The target is a PIN domain-containing protein from Moraxellaceae.

Target sequence: MYLLDTHIVIWLAQEPQKLNERLKALLLNKSIKVYFSTVNLWEVAIKKALGKADFDIDVKLLYQHLIENWYVQLPVLSRHCLLVQNLPLYHKDPFDKLIIAQTMSENFTLITKDTIIPQYPNLKLF

Starting nanobody, numbered sequentially along its chain: QVQLVESGGGLVQAGGSLRLSCAVSGRTFRRFVIGWFRQAPGKEREFVAGITPVGSTTYVADSAKGRFTISRDNAKNSVYLQMDSLKPEDTALYYCAAGIGLLSGAKWPVSEMDYWGQGTQVTVSS

Modelled complex:
């Protein structure tokens, strides 16, 4: 099972041509379950509200379109938050930390373009 | 590979009807947004209608509202464009296109579509 990071969600919404063919093949496979996190929606909303976004995405429509495209929502649970305290301090961004914690807690594989993430032990990456 | 095959085009009198079909190959149909586009001679390719992967949300261009209906049969990996009350202005080469991006409203830029069919000609005589 796979979890999207927020950059991939933004690419799906605004710049799907940036997805490489390997990732497109994964996302199109009917047998593969792909999740998005409520943290993805929160990160998009906060970055827009702060004027720091290089994207123009309506978060309500983003949520609706993710569901309409067969992506499964992964809610934030207490076990996800608690696991954050055990993570190495490689990332300063709280959104990234929580997404990594969710991925580890659920034993998912993370879909990301982030080059720092490979430093986490026991994190499965696509 | 993903292949899209359009059918159902032809010559029809003004006021008549046609039903276009788009068959999408393989097990990858699930996450495609599917759109119909058209290109009249000397004009740019333009959006006609689109449908989400779940099939519960559709979009129709203003020039076709009330006359064209898009539908989806996921069991047959097919998308249909029912074209009623046809006008000479509807004469064009009609393309089916598929993309993995999230649908962001009634406007789908041609650049957001990943795969294209070869097109089917619709000719409406006066």

All structures and binding effects described here, however plausible, are computed rather than measured.

The first mutant changes binder Arg27 to Ser, Val54 to Arg and Gly105 to Phe. Arg27 in CDR1 grazes target Leu28 and Lys30, Val54 in CDR2 rests on Glu68 and Trp70, and Gly105 in CDR3 brushes His65. Consider these mutations together, which tend to leave predicted binding alone. Ser27 only grazes Lys30, Arg54 adds a hydrogen bond to the target's Ile67 backbone, and Phe105 meets target Ala13, Ile57, Leu61 and Leu62. The added contacts bring no evident net gain, and the starting design remains the parent sequence.

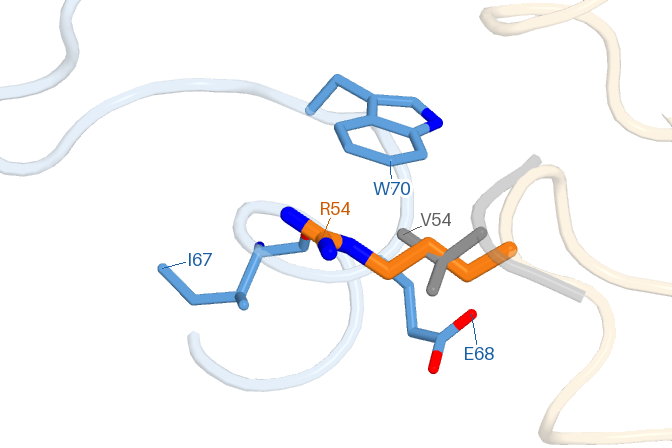
Val54 to Arg beside target Ile67, Glu68 and Trp70, with the old side chain gray, the new one orange and target residues blue. These views use one predicted model apiece and draw its polar contacts as dashes; some don't hold up in repeat predictions, and the text doesn't count them.

The next mutation, Leu103 to Val, shortens a CDR3 residue whose backbone hydrogen-bonds to target His65. Here is how this mutant fares: it is predicted to bind worse. The bond survives and binder Arg31 gains contact with target Asn69, so the contacts do not explain the loss.

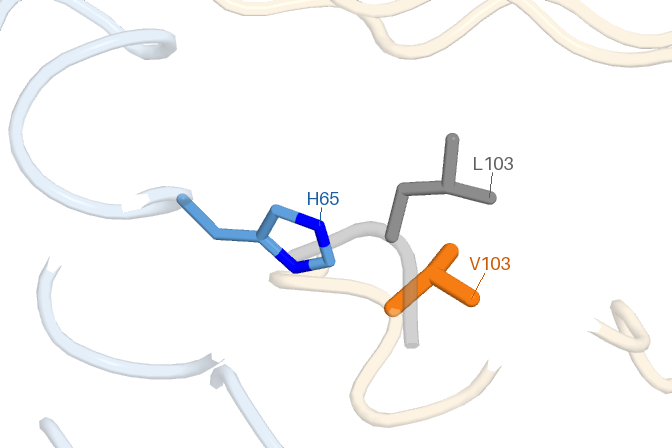
Leu103 to Val beside target His65.

Val54 to Lys and Ser104 to Ile replace the valine lying on target Glu68 and Trp70 and a CDR3 serine that scarcely reaches His65. Under these mutations, interaction with the target is expected to be favoured, and the mutant becomes the parent sequence. Lys54 hydrogen-bonds to the target's Ile67 backbone, while Ile104 covers Leu61, Leu62 and His65 on a target helix. Burying those leucines plausibly helps, although neither mutation is tested alone.

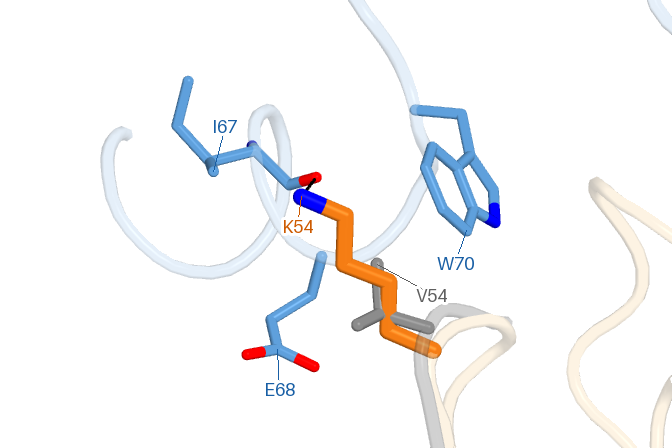
Val54 to Lys with target Ile67, Glu68 and Trp70.

Leu102 to Lys alters a CDR3 residue seated among target Leu12, Ala13, His65, Leu66 and Asn69, with a backbone hydrogen bond to Leu12. As for predicted binding, it suffers greatly. Lys102 gives up these partners for target Gln14 and Pro16, probably because a charged group is costly to bury in the largely nonpolar site.

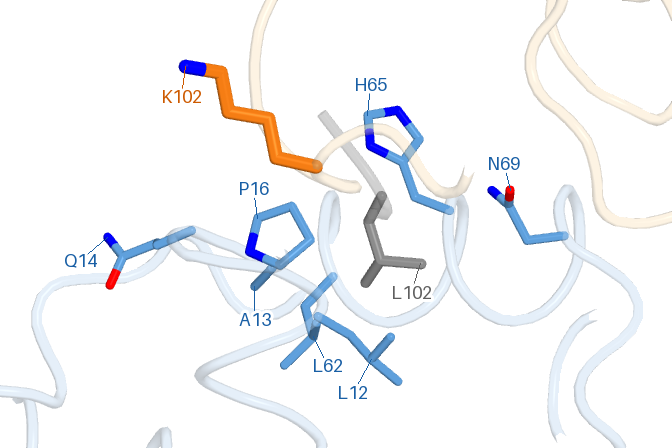
Leu102 to Lys amid target Leu12, Ala13, Gln14, Pro16 and His65.

Thr57 to Trp, Gly99 to Leu and Ser111 to Asp come together. Thr57 in CDR2 skims target His65 and Glu68, and the two CDR3 residues have no lasting contact. Consider this trio, which tends to improve predicted binding and so joins the parent sequence. Trp57 lies across target Gln64, His65 and Glu68, Leu99 reaches target Pro16 as binder Glu112 leaves it, and Asp111 remains unengaged. The two larger side chains may help by covering more helical surface.

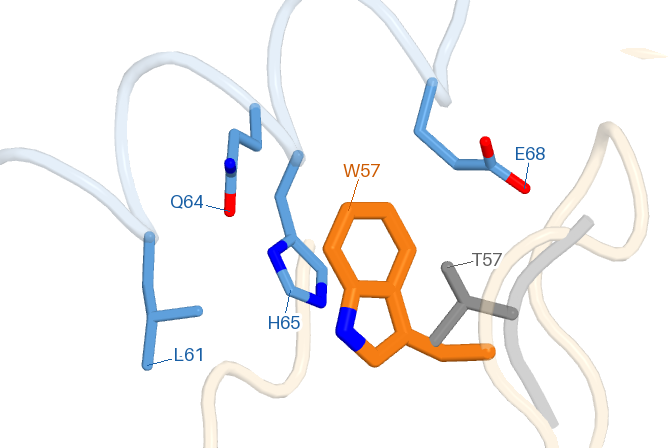
Thr57 to Trp with target Leu61, Gln64, His65 and Glu68.

Another mutant carries Phe32 to Met, Pro53 to Arg and Trp57 to Tyr. Phe32 in CDR1 touches target Leu28, Pro53 in CDR2 touches Glu68 and Asn69, and Trp57 spans Gln64, His65 and Glu68. The upshot is that it binds far worse in the prediction. Met32 keeps Leu28, while Arg53 and Tyr57 hydrogen-bond to the target's Asn69 backbone and Gln64, respectively. However, binder Arg30 loses its hydrogen bonds to target Lys30 and Trp70, suggesting that CDR1 has shifted.

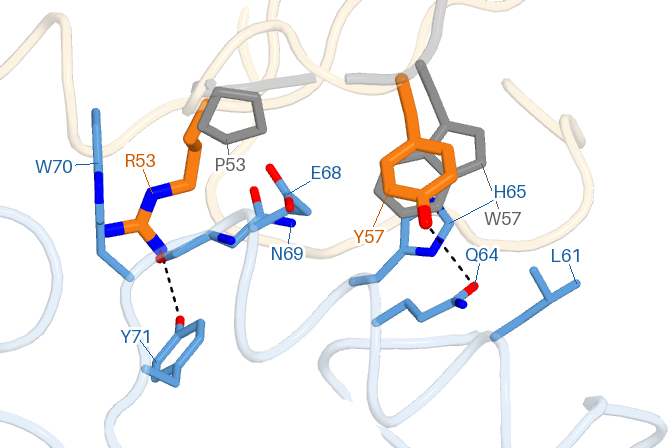
Trp57 to Tyr and Pro53 to Arg with target Gln64, His65, Glu68, Asn69 and Trp70.

Pro53 to Phe and Asp114 to Ser replace the proline against target Glu68 and Asn69 and the CDR3 aspartate salt-bridged to target Lys24. Under this pair, the modelled interaction is strongly disfavoured. Phe53 contacts target Trp70 instead, and Ser114 offers Lys24 only a hydrogen bond. Bulk at position 53, the lost charge pairing or both could be responsible.

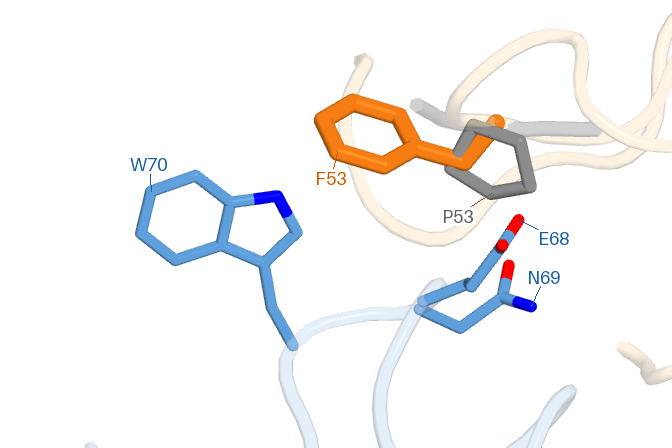
Pro53 to Phe beside target Glu68, Asn69 and Trp70.

Thr52 to Ile changes a CDR2 residue that both touches and hydrogen-bonds to target Glu68. In this case, predicted binding suffers. Ile52 still touches the glutamate but has no hydroxyl to offer it, the likely cause of the decline. Binder Gly55 also loses its backbone bond to Glu68.

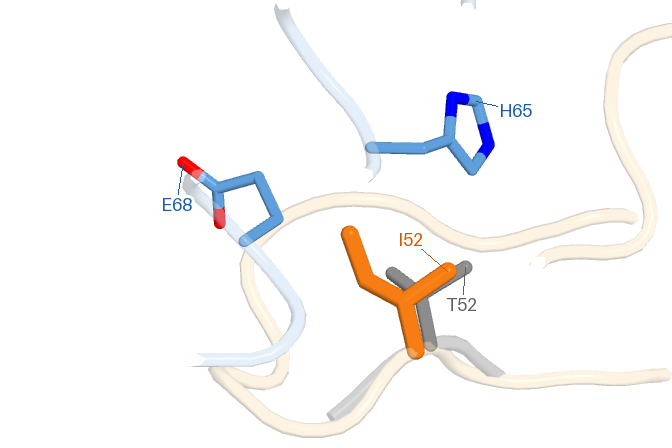
Thr52 to Ile beside target His65 and Glu68.

Leu103 to Val returns, now in a parent sequence where the leucine has no stable target contact. Consider the mutation in this setting, where it tends to improve predicted binding and is carried forward. Val103 just brushes target His65, and binder Tyr115 gains contact with target Leu28. An indirect adjustment of CDR3 may be involved, since the same mutation has opposite effects in two backgrounds.

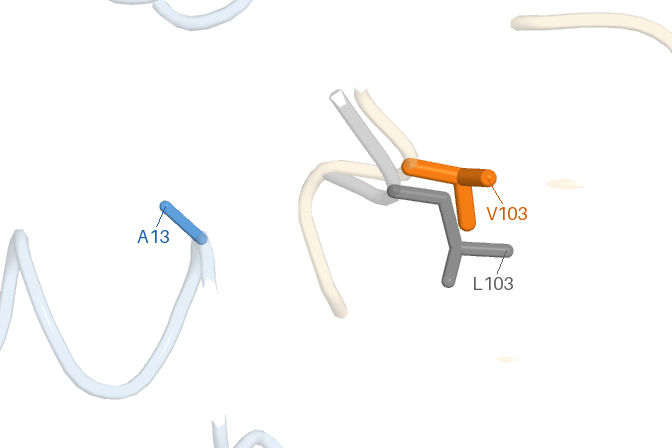
Leu103 to Val near target Ala13.

Arg31 to Leu is combined with Trp57 to Ser and Ile104 to Ser. Arg31 in CDR1 hydrogen-bonds to the target backbone at Leu27, Asn69 and Trp70, while Trp57 and Ile104 cover the helix around target His65. Here is the result: the mutant is predicted to bind far worse. No reliable bound arrangement emerges, so new contacts cannot be assigned. Removing three substantial contact residues together is probably too costly.

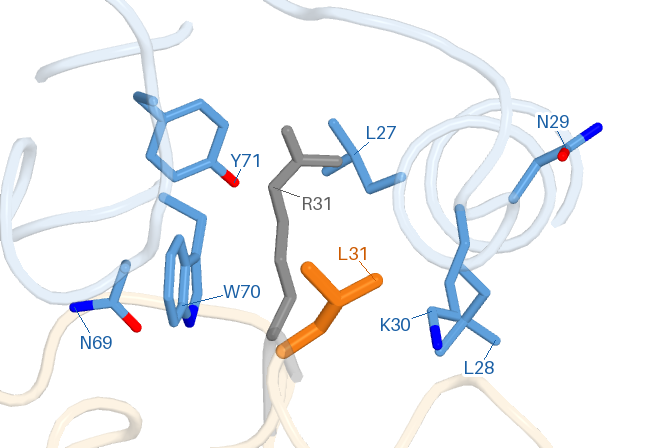
Arg31 to Leu with target Leu27, Asn69, Trp70 and Tyr71.

Ile104 to Leu moves the branch point of the side chain resting on target Leu61, Leu62 and His65. Under this mutation, the interaction is expected to be essentially unaffected. Leu104 loses Leu61 but holds the other two, so a similar hydrophobic group appears sufficient. The parent sequence keeps isoleucine.

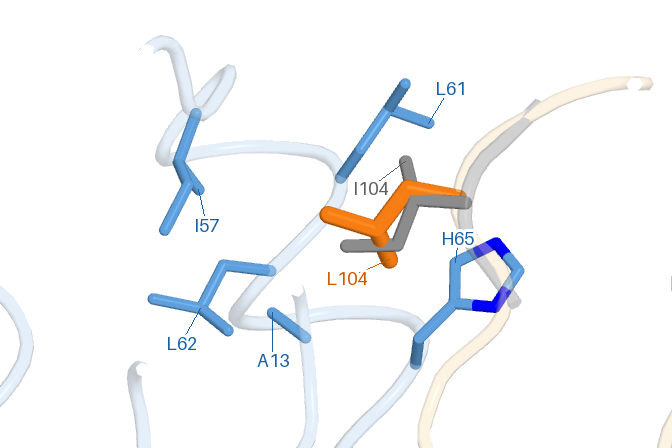
Ile104 to Leu with target Leu61, Leu62 and His65.

Gly55 to Met adds a side chain where the CDR2 backbone hydrogen-bonds to target Glu68. On the matter of predicted binding, little changes, and glycine stays. Met55 makes the same bond, which needs no side-chain atoms, and finds no further partner.

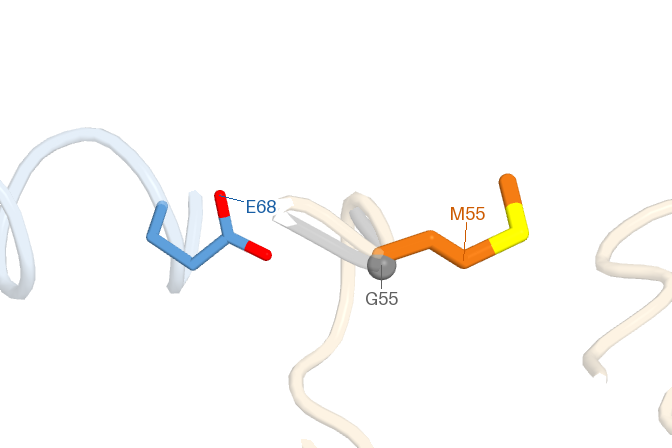
Gly55 to Met beside target Glu68.

Arg31 to Gln, Lys54 to Val and Ile104 to Ser affect all three loops. Arg31 bonds to the target backbone at Leu27, Asn69 and Trp70, Lys54 does so at Ile67, and Ile104 covers Leu61, Leu62 and His65. Consider this combination, which tends to weaken predicted binding severely. The mutant cannot be placed on the target with confidence. Lost hydrogen bonds and hydrophobic cover may both contribute, in unknown shares.

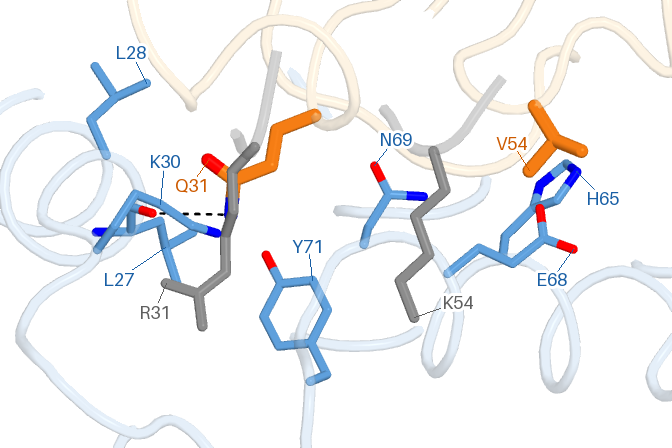
Arg31 to Gln and Lys54 to Val with target Leu27, Glu68, Asn69 and Tyr71.

Trp57 to Thr and Ile104 to Ser restore the starting residues at two positions that together cover target Leu61, Leu62, Gln64, His65 and Glu68. The outcome is a mutant predicted to bind far worse. Thr57 hydrogen-bonds to Glu68, and Ser104 hardly reaches His65. Even with binder Arg31 intact, small polar groups apparently cannot replace this broad contact.

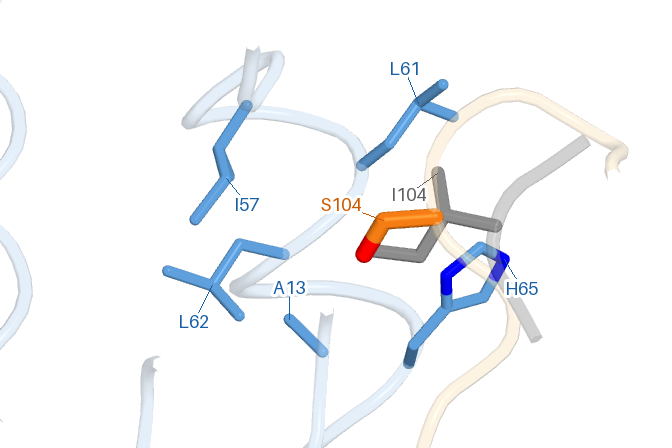
Ile104 to Ser with target Leu61, Leu62 and His65.

Trp57 to Arg changes only the residue lying across target Gln64, His65 and Glu68. Under this mutation, the computed interaction is disfavoured. Arg57 hydrogen-bonds to Gln64 and still touches His65, but no longer rests on Glu68 despite their opposite charges. The broad indole ring seems to suit this surface better than a flexible cation.

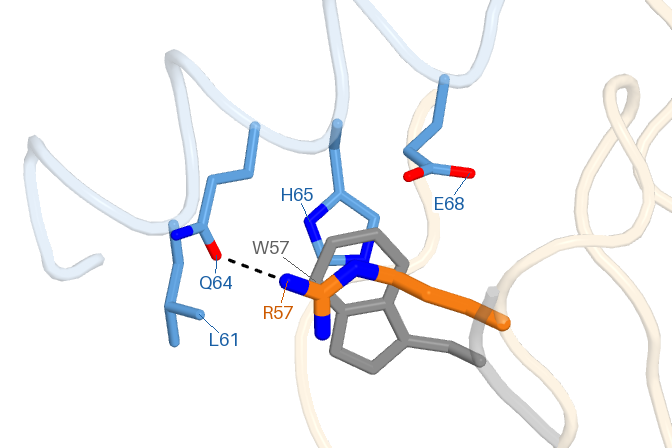
Trp57 to Arg with target Gln64, His65 and Glu68.

Pro53 to Gly, Trp57 to Ser and Ile104 to Arg replace three residues that lie along the target helix from Leu61 to Asn69. As regards this mutant, predicted binding suffers. Hydrogen bonds form from Gly53 to target Glu68, Asn69 and Trp70, from Ser57 to Gln64 and Glu68, and from Arg104 to the backbone of Ala13 and Gln14. They seemingly fail to repay the lost nonpolar contact.

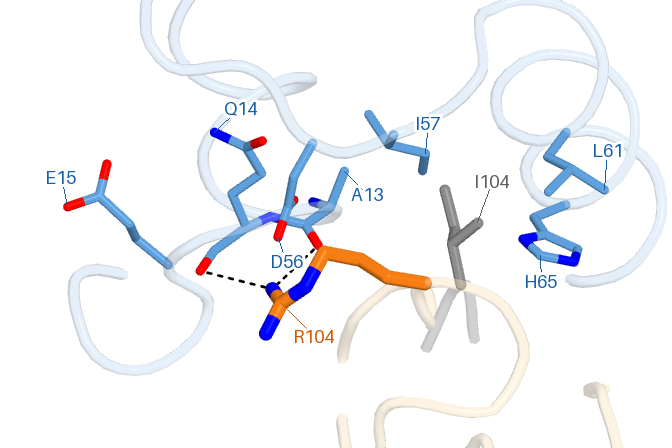
Ile104 to Arg with target Ala13, Gln14, Leu61 and His65.

The best design carries Val54 to Lys, Thr57 to Trp, Gly99 to Leu, Leu103 to Val, Ser104 to Ile and Ser111 to Asp. It is predicted to bind far better than the starting nanobody, and its interface is modelled with confidence.

Final sequence: QVQLVESGGGLVQAGGSLRLSCAVSGRTFRRFVIGWFRQAPGKEREFVAGITPKGSWTYVADSAKGRFTISRDNAKNSVYLQMDSLKPEDTALYYCAALIGLVIGAKWPVDEMDYWGQGTQVTVSS

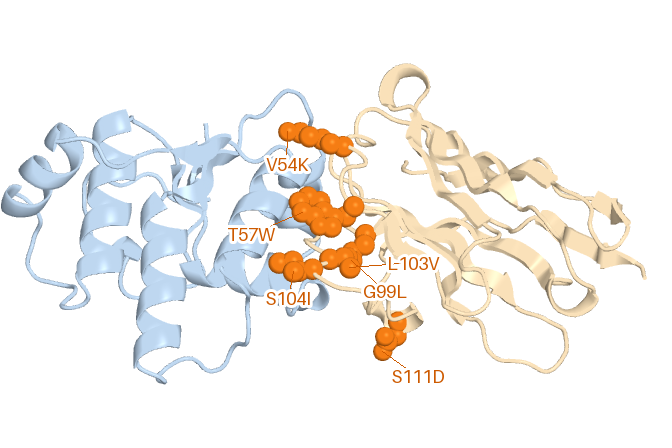
The whole final complex, with the target pale blue, the binder pale orange and side chains that differ from the start as orange spheres.

The predictions favour a binder that covers the target helix from Leu61 to Asn69 with hydrophobic side chains: leucine at binder position 102, isoleucine or leucine at 104, and tryptophan at 57. Polar contacts surround this core. Binder Thr52, Ser56 and the CDR2 backbone hold target Glu68, binder Arg30, Arg31 and Lys54 bond to the target backbone, and binder Asp114 pairs with target Lys24. Of these polar residues, only Thr52 is tested alone. Binder Phe32, Ile100 and Tyr115 cover target Leu28.

The predictions disfavour lysine at 102, loss of the hydroxyl at 52, and small polar residues at both 57 and 104. Bulky residues at 53 and replacements of Arg31 also merit caution, though they appear only in combinations. Extra hydrogen bonds are no dependable substitute for nonpolar contact here, and a peripheral position such as 103 is worth retesting once the parent sequence has changed.